# Side-chain swaps in a nanobody designed against a plasmid maintenance antidote protein

The target was a plasmid maintenance system antidote protein, or possibly one domain of it, and the binder was a 119-residue nanobody.

Target sequence: MYVKIGDEIAFHPGECLEEFVESCRMTPYQLASKIGMDVDYVQGLIDGSQSVTKEFAKTMADHYGFADDGQFWLNLQETFDKKVGDRDV

Starting nanobody: QVKLQESGGGLVQPGESLTLSCAVSVRLNSDVSVGWYRQAPGKQREMVASILRFGLRAYLDSVKGRFTVSRDNTKNTVKLQMNSLKPEDTAIYYCNALVRRGGGRYDYWGQGTQVTVSS

Predicted complex (target, then binder):
């Protein structure tokens, strides 16, 4: 999911998660099962209705070797929130 | 036209290392996902290591901690450092680039390079 803000685009972290599951040839359900997280939460991340949590970031890092306990995911969420939050004001 | 060419494959003994390299004819930037896939005889092609959009690195569980993917955008190259090689790593290794433009996805594949780890 992404949001247009003027000429800029704010990408929800779910865009990156969707690419990840696709490159691994998995469904969101299979990912959720593999990492032991709620399927509704994982699907919500992909469709943009849920936000990255520290639990998700850490769990992904533990399973797939992302550096810094998955800080990459948290940074994507922070960037999205800032862009959308600026628009809401 | 995006062209990819792999190099660095070969025959090695278990426990040895290899570095695969992929020359890419399109500028590598954050909008291009690149990675390495492999296919062993009688098996489906599987993702080994990828650098996805926004710099996300992903690894197949069985290679995590042994393989490292990297990219050099100034040289338009993608590399796979393979350490502690095992016979089960024997496969043809393919470089891949995925370019997303608006609503379109464009996959580009190299010809592959053979990696054989003797048993």
């Amino acid at each position: 999911m992404y949001v247009k803000i003027g000429d800029e685009i704010a990408f929800h972290p779910g865009e990156c998660l969707e690419e990840f599951v696709e490159s691994c040839r998995m469904t969101p359900y299979q990912l959720a099962s593999k990492i032991g997280m709620d399927v509704d939460y994982v699907q919500g991340l992909i469709d943009g209705s849920q936000s990255v949590t520290k639990e998700f970031a850490k769990t992904m890092a533990d399973h797939y070797g992302f550096a810094d306990d998955g800080q990459f995911w948290l940074n994507l969420q922070e960037t999205f929130d800032k862009k959308v939050g600026d628009r809401d004001v | 036209q995006v062209k990819l060419q792999e190099s660095g494959g070969g025959l090695v003994q278990p426990g040895e290392s290899l570095t695969l390299s992929c020359a890419v004819s399109v500028r590598l930037n954050s909008d291009v996902s690149v990675g390495w896939y492999r296919q062993a005889p009688g098996k489906q092609r599987e993702m080994v290591a990828s650098i996805l959009r926004f710099g996300l690195r992903a690894y197949l569980d069985s290679v995590k901690g042994r393989f490292t993917v990297s990219r050099d955008n100034t040289k338009n190259t993608v590399k796979l450092q393979m350490n502690s090689l095992k016979p089960e790593d024997t496969a043809i290794y393919y470089c891949n680039a995925l370019v997303r433009r608006g609503g379109g996805r464009y996959d580009y594949w190299g010809q592959g390079t053979q990696v054989t780890v003797s048993s």

The site comprised a helical surface (E15, C16, E19, F20, E22, S23, C24, Y64, F72, W73, L76), strand residues Y2, I9, A10 and F11, and loop residues R25 and F66. Numbering is sequential along each chain and follows no antibody scheme. All structures and outcomes were computed, so experiments might show different effects.

Each step made one swap in the baseline, the best design up to that point. All swaps were in the nanobody, mostly in its binding loops, CDR1 to CDR3.

## 1. F54Y

F54Y added a hydroxyl to a CDR2 ring whose contacts were unknown, as the starting design had no reliable pose. In our computational screen, the swap was predicted to weaken binding. The variant also lacked a reliable pose, leaving the cause open.

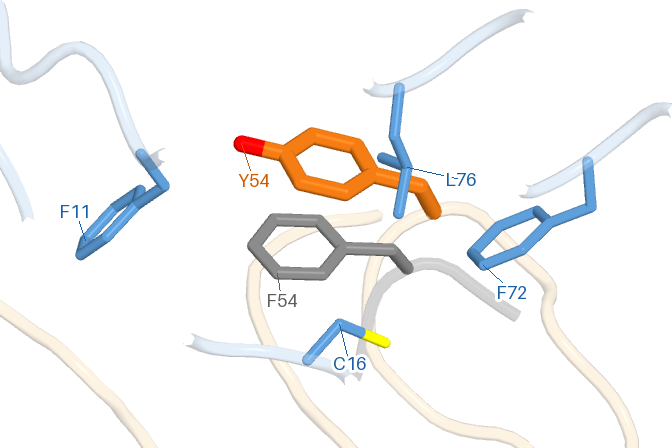
F54Y is shown with the old side chain in gray, the new one in orange and target residues F11, C16, F72 and L76 in blue. In every panel, a dashed line is a polar contact in that particular model; the text counts only contacts that most of the models share.

## 2. S33Y

S33Y replaced a small CDR1 serine, with no assignable contacts, by a bulky aromatic. The variant was a weaker predicted binder than the baseline. Its placement remained uncertain, so crowding could only be suspected.

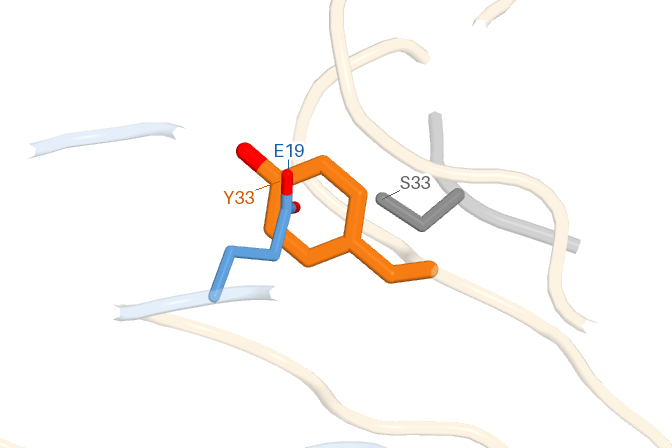
S33Y is shown beside target E19.

## 3. L56N

L56N made a hydrophobic CDR2 residue polar, again with no known partners. The short version was likely worse binding. No dependable pose emerged to explain it.

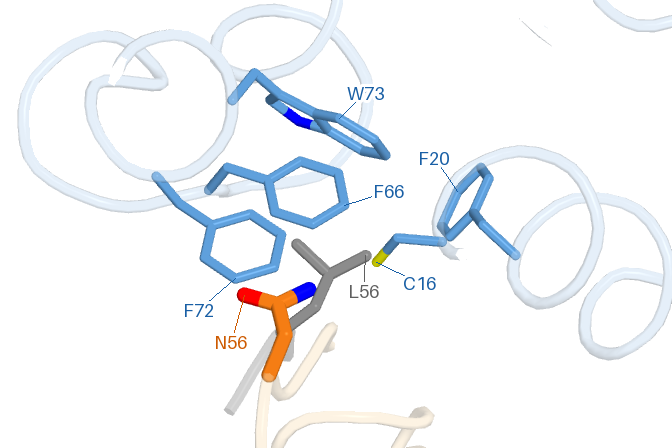
L56N is shown with target C16, F20, F66, F72 and W73.

## 4. F54E

F54E exchanged the still unplaced CDR2 ring for a negative charge. The modelled grip on the target was looser than before. The pose stayed unresolved, though a carboxylate is generally a poor substitute for a nonpolar ring.

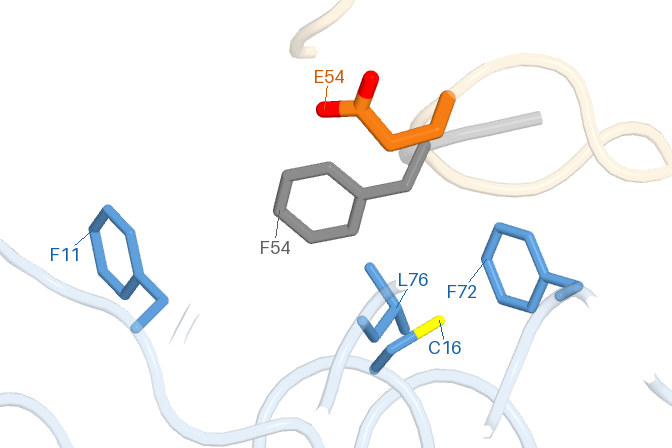
F54E is shown with target F11, C16, F72 and L76.

## 5. D31Y

D31Y replaced a CDR1 aspartate, whose contacts were likewise undefined, with tyrosine. The predicted effect on binding was favorable, and this became the baseline. The nanobody now had a credible pose, with Y31 resting against target F11. Aromatic packing may have supplied an anchor, and removing a negative charge near an acidic site may also have helped.

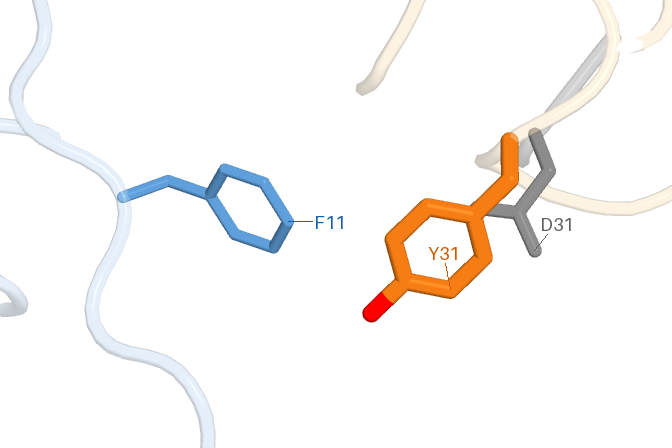
D31Y is shown beside target F11.

## 6. F54Y

F54Y was tried on the new baseline, where F54 lay against target F11, C16, F72 and L76. It was predicted to weaken binding greatly, and the pose became unreliable. In this version of the loops, the hydroxyl may have found no partner among these nonpolar neighbors.

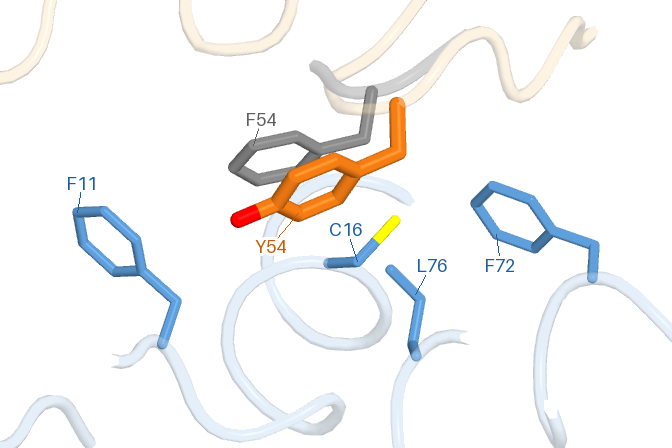
F54Y is shown among target F11, C16, F72 and L76.

## 7. R53K

R53K changed the positive group at a CDR2 position. R53 formed salt bridges with target E15 and E19, hydrogen-bonded to the E15 backbone, and met E19 through packing and its own backbone. The variant was a weaker binder in the model and could not be placed with confidence. Lysine perhaps kept the cost of burying a charge without matching arginine's hydrogen bonds.

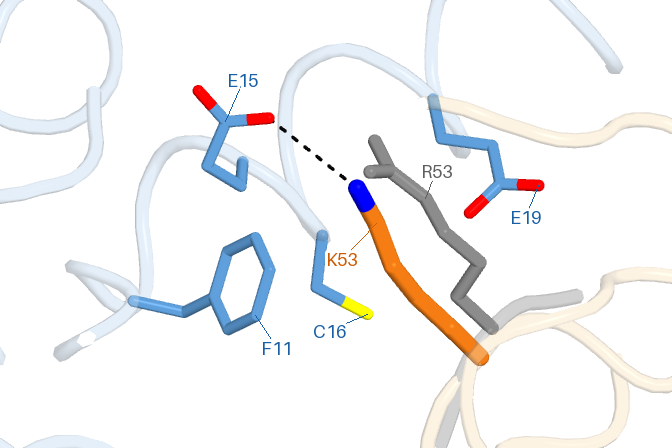
R53K is shown with target F11, E15, C16 and E19.

## 8. L56M

L56M lengthened a CDR2 side chain nestled among target C16, F20, F66, F72 and W73. Binding was likely worse, and no trustworthy pose remained. Flexible, unbranched methionine may have filled this hydrophobic pocket less snugly.

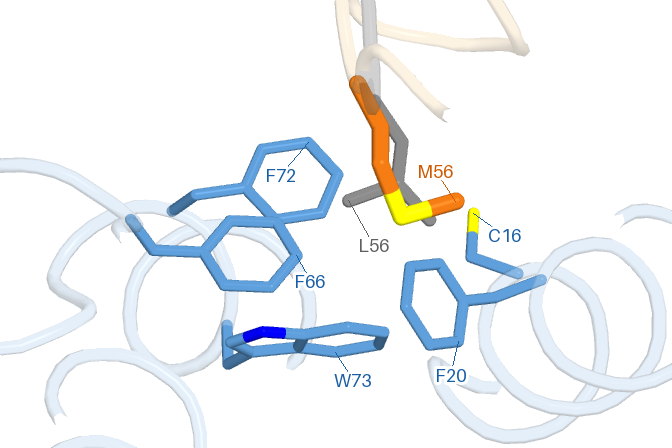
L56M is shown among target C16, F20, F66, F72 and W73.

## 9. S33A

S33A removed the CDR1 hydroxyl that hydrogen-bonded to target E19. The computed grip was far looser, with no settled pose. Since alanine is close to serine in size, the missing hydrogen bond was the likely cause.

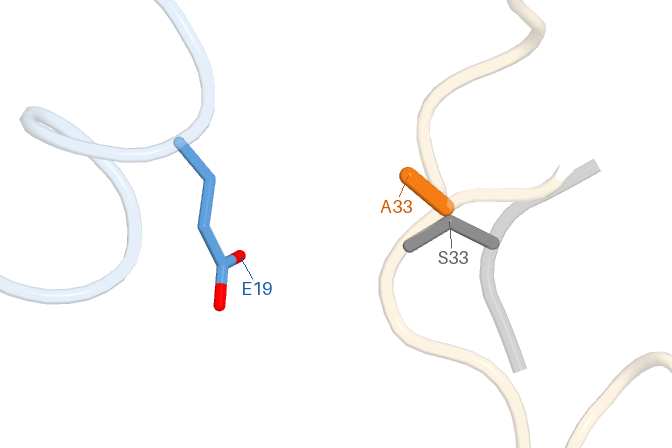
S33A is shown next to target E19.

## 10. S33R

S33R put a long, positive side chain in place of the same serine bonded to target E19. The predicted effect was strongly unfavorable, and the pose was again uncertain. Together with the tyrosine and alanine results, this suggested that the position needed a small hydrogen-bond donor, for which an opposite charge was no substitute.

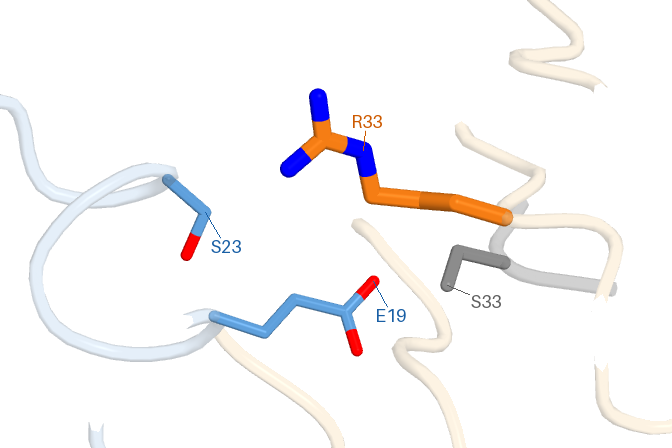
S33R is shown with target E19 and S23.

## 11. L56I

L56I moved the branch point of the leucine held by target C16, F20, F66, F72 and W73. The screen predicted weaker binding and gave no firm pose. Asparagine, methionine and isoleucine had all fallen short, suggesting that the pocket selected for shape as well as hydrophobicity.

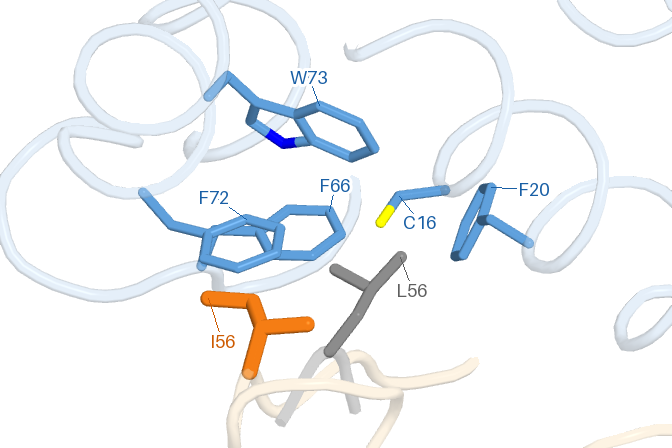
L56I is shown among target C16, F20, F66, F72 and W73.

## 12. R100H

R100H replaced a CDR3 arginine that formed a salt bridge with target E19. The variant was a stronger predicted binder and became the baseline. H100 only grazed E19, so the contacts did not explain the gain. A compact, mostly neutral ring may have eased crowding around a glutamate also engaged by the nanobody's S33 and R53.

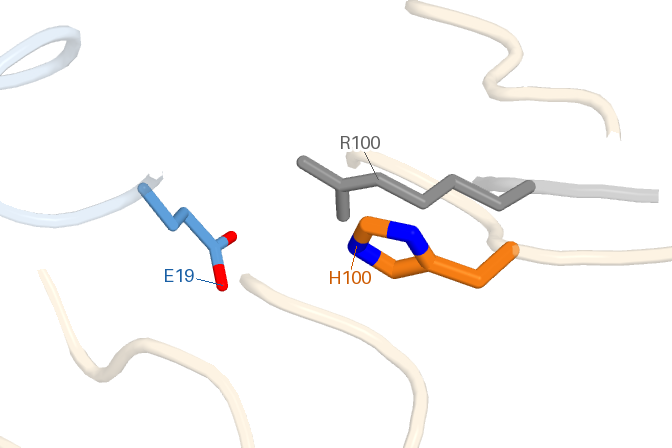
R100H is shown beside target E19.

## 13. R53L

R53L put a nonpolar residue in place of the arginine that bridged to target E15 and E19 and also packed and hydrogen-bonded with E15. Binding was likely better, and the swap was carried forward.

L53 packed against target E15 and C16 and kept its backbone hydrogen bond to E19. Elsewhere, nanobody L56 gained packing with target C16 while F54 lost it, L98 reached target E19, and the G103 backbone bonded to target Y2. Given the lysine result, nonpolar packing appeared more useful here than positive charge.

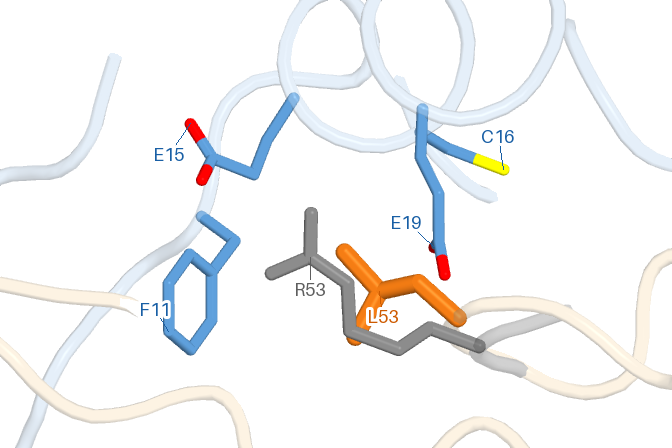
R53L is shown with target F11, E15, C16 and E19.

## 14. F54Y

F54Y was tried again, with F54 now touching target F11, F72 and L76. The modelled grip was tighter than before, and the variant became the baseline.

Y54 kept that packing and added a hydrogen bond to the target F11 backbone. Nanobody Y31 gained a hydrogen bond to the target I9 backbone, and L53 and H100 both reached F11, while the bond from G103 to target Y2 disappeared. The same swap had fared much worse in step 6, so R100H, R53L or both probably repositioned the ring enough for its hydroxyl to find a partner.

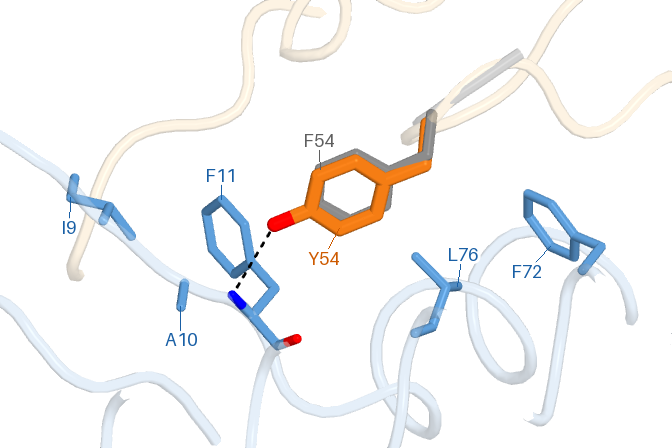
F54Y is shown with target I9, A10, F11, F72 and L76.

## 15. A58V

A58V enlarged a CDR2 residue that sat against target F20. The predicted effect was unfavorable. V58 still touched F20, but nanobody H100 lost its packing with target E19. The added bulk may have nudged the nanobody away from the helix.

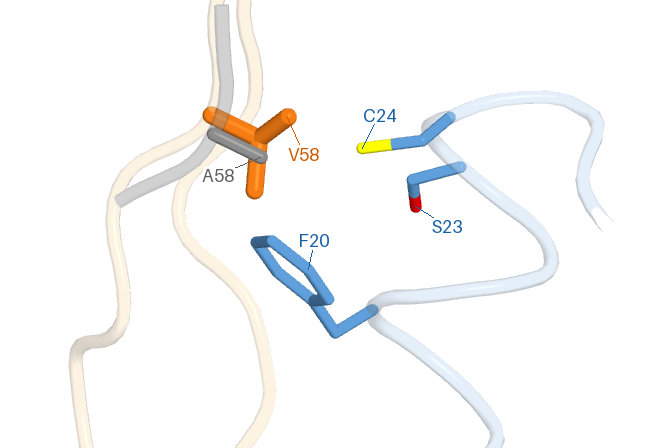
A58V is shown with target F20, S23 and C24.

## 16. Y31N

Y31N shortened the CDR1 residue that packed on target F11 and hydrogen-bonded to the I9 backbone. It was predicted to weaken binding by a wide margin. N31 still contacted F11 but lost the hydrogen bond. Like the original aspartate, asparagine probably lacked tyrosine's reach and broad packing surface.

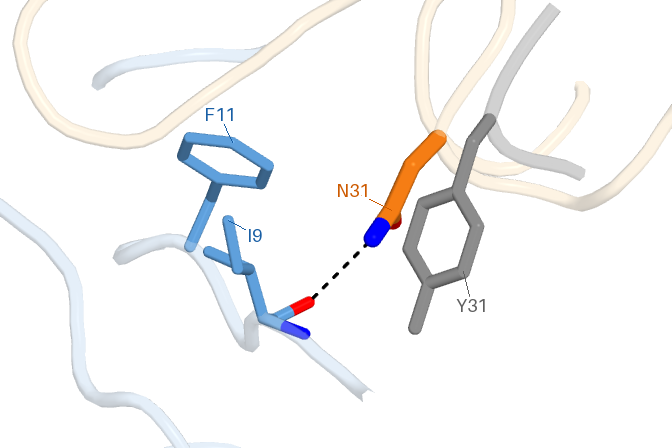
Y31N is shown with target I9 and F11.

## 17. G102A

G102A added a methyl to a CDR3 glycine that only brushed target Y2, I9 and F11. The variant was predicted to bind about equally well, so the baseline was retained. A102 packed against Y2, but this peripheral contact apparently added little.

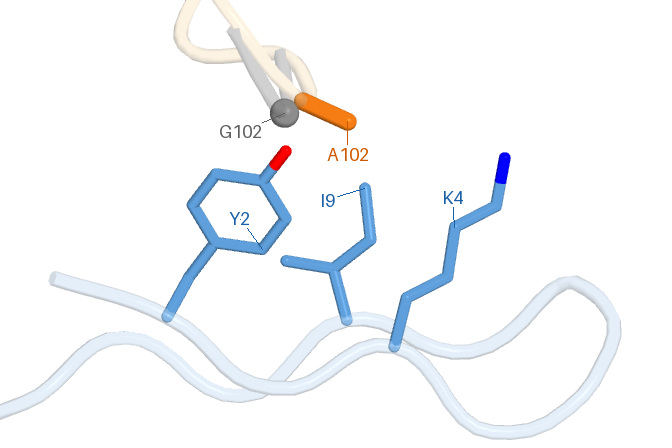
G102A is shown with target Y2, K4 and I9.

## Final design

The best design came from step 14 and carried D31Y, R53L, F54Y and R100H. It had a confidently modelled interface and was predicted to bind far better than the start.

Final nanobody: QVKLQESGGGLVQPGESLTLSCAVSVRLNSYVSVGWYRQAPGKQREMVASILLYGLRAYLDSVKGRFTVSRDNTKNTVKLQMNSLKPEDTAIYYCNALVHRGGGRYDYWGQGTQVTVSS

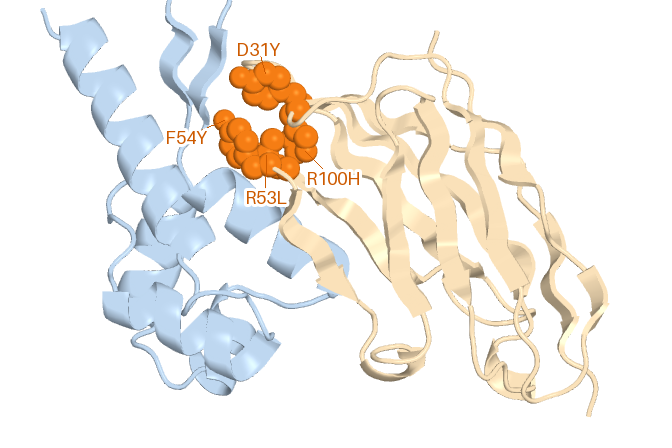
The final complex is shown with the target in pale blue, the nanobody in pale orange and the side chains that differ from the start as orange spheres.

## What the target wants from a binder

The predictions favored a largely hydrophobic CDR2. Leucine at nanobody position 56 suited the pocket of target C16, F20, F66, F72 and W73, leucine at 53 covered F11, E15 and C16, and a small alanine at 58 fitted against F20. Tyrosines at 31 and 54 both packed on target F11 while bonding to the backbone of I9 and F11, respectively. Tyrosine at 54 was favored only once L53 and H100 were present.

Around target E19, the predictions favored serine at 33 and histidine at 100, both hydrogen-bonded to it in the final model. Nanobody M47 touched target S23, L52 packed on E19, F20 and S23, and R105 formed a salt bridge with E22, but these positions were not varied.

The predictions argued against short polar residues at 31, loss of the hydroxyl or added bulk at 33, glutamate at 54, reshaping of L56 and enlargement of A58. Despite the site's glutamates, arginine or lysine was not the preferred choice wherever tested, at 33, 53 or 100, and close packing with well-placed hydrogen bonds appeared to matter more.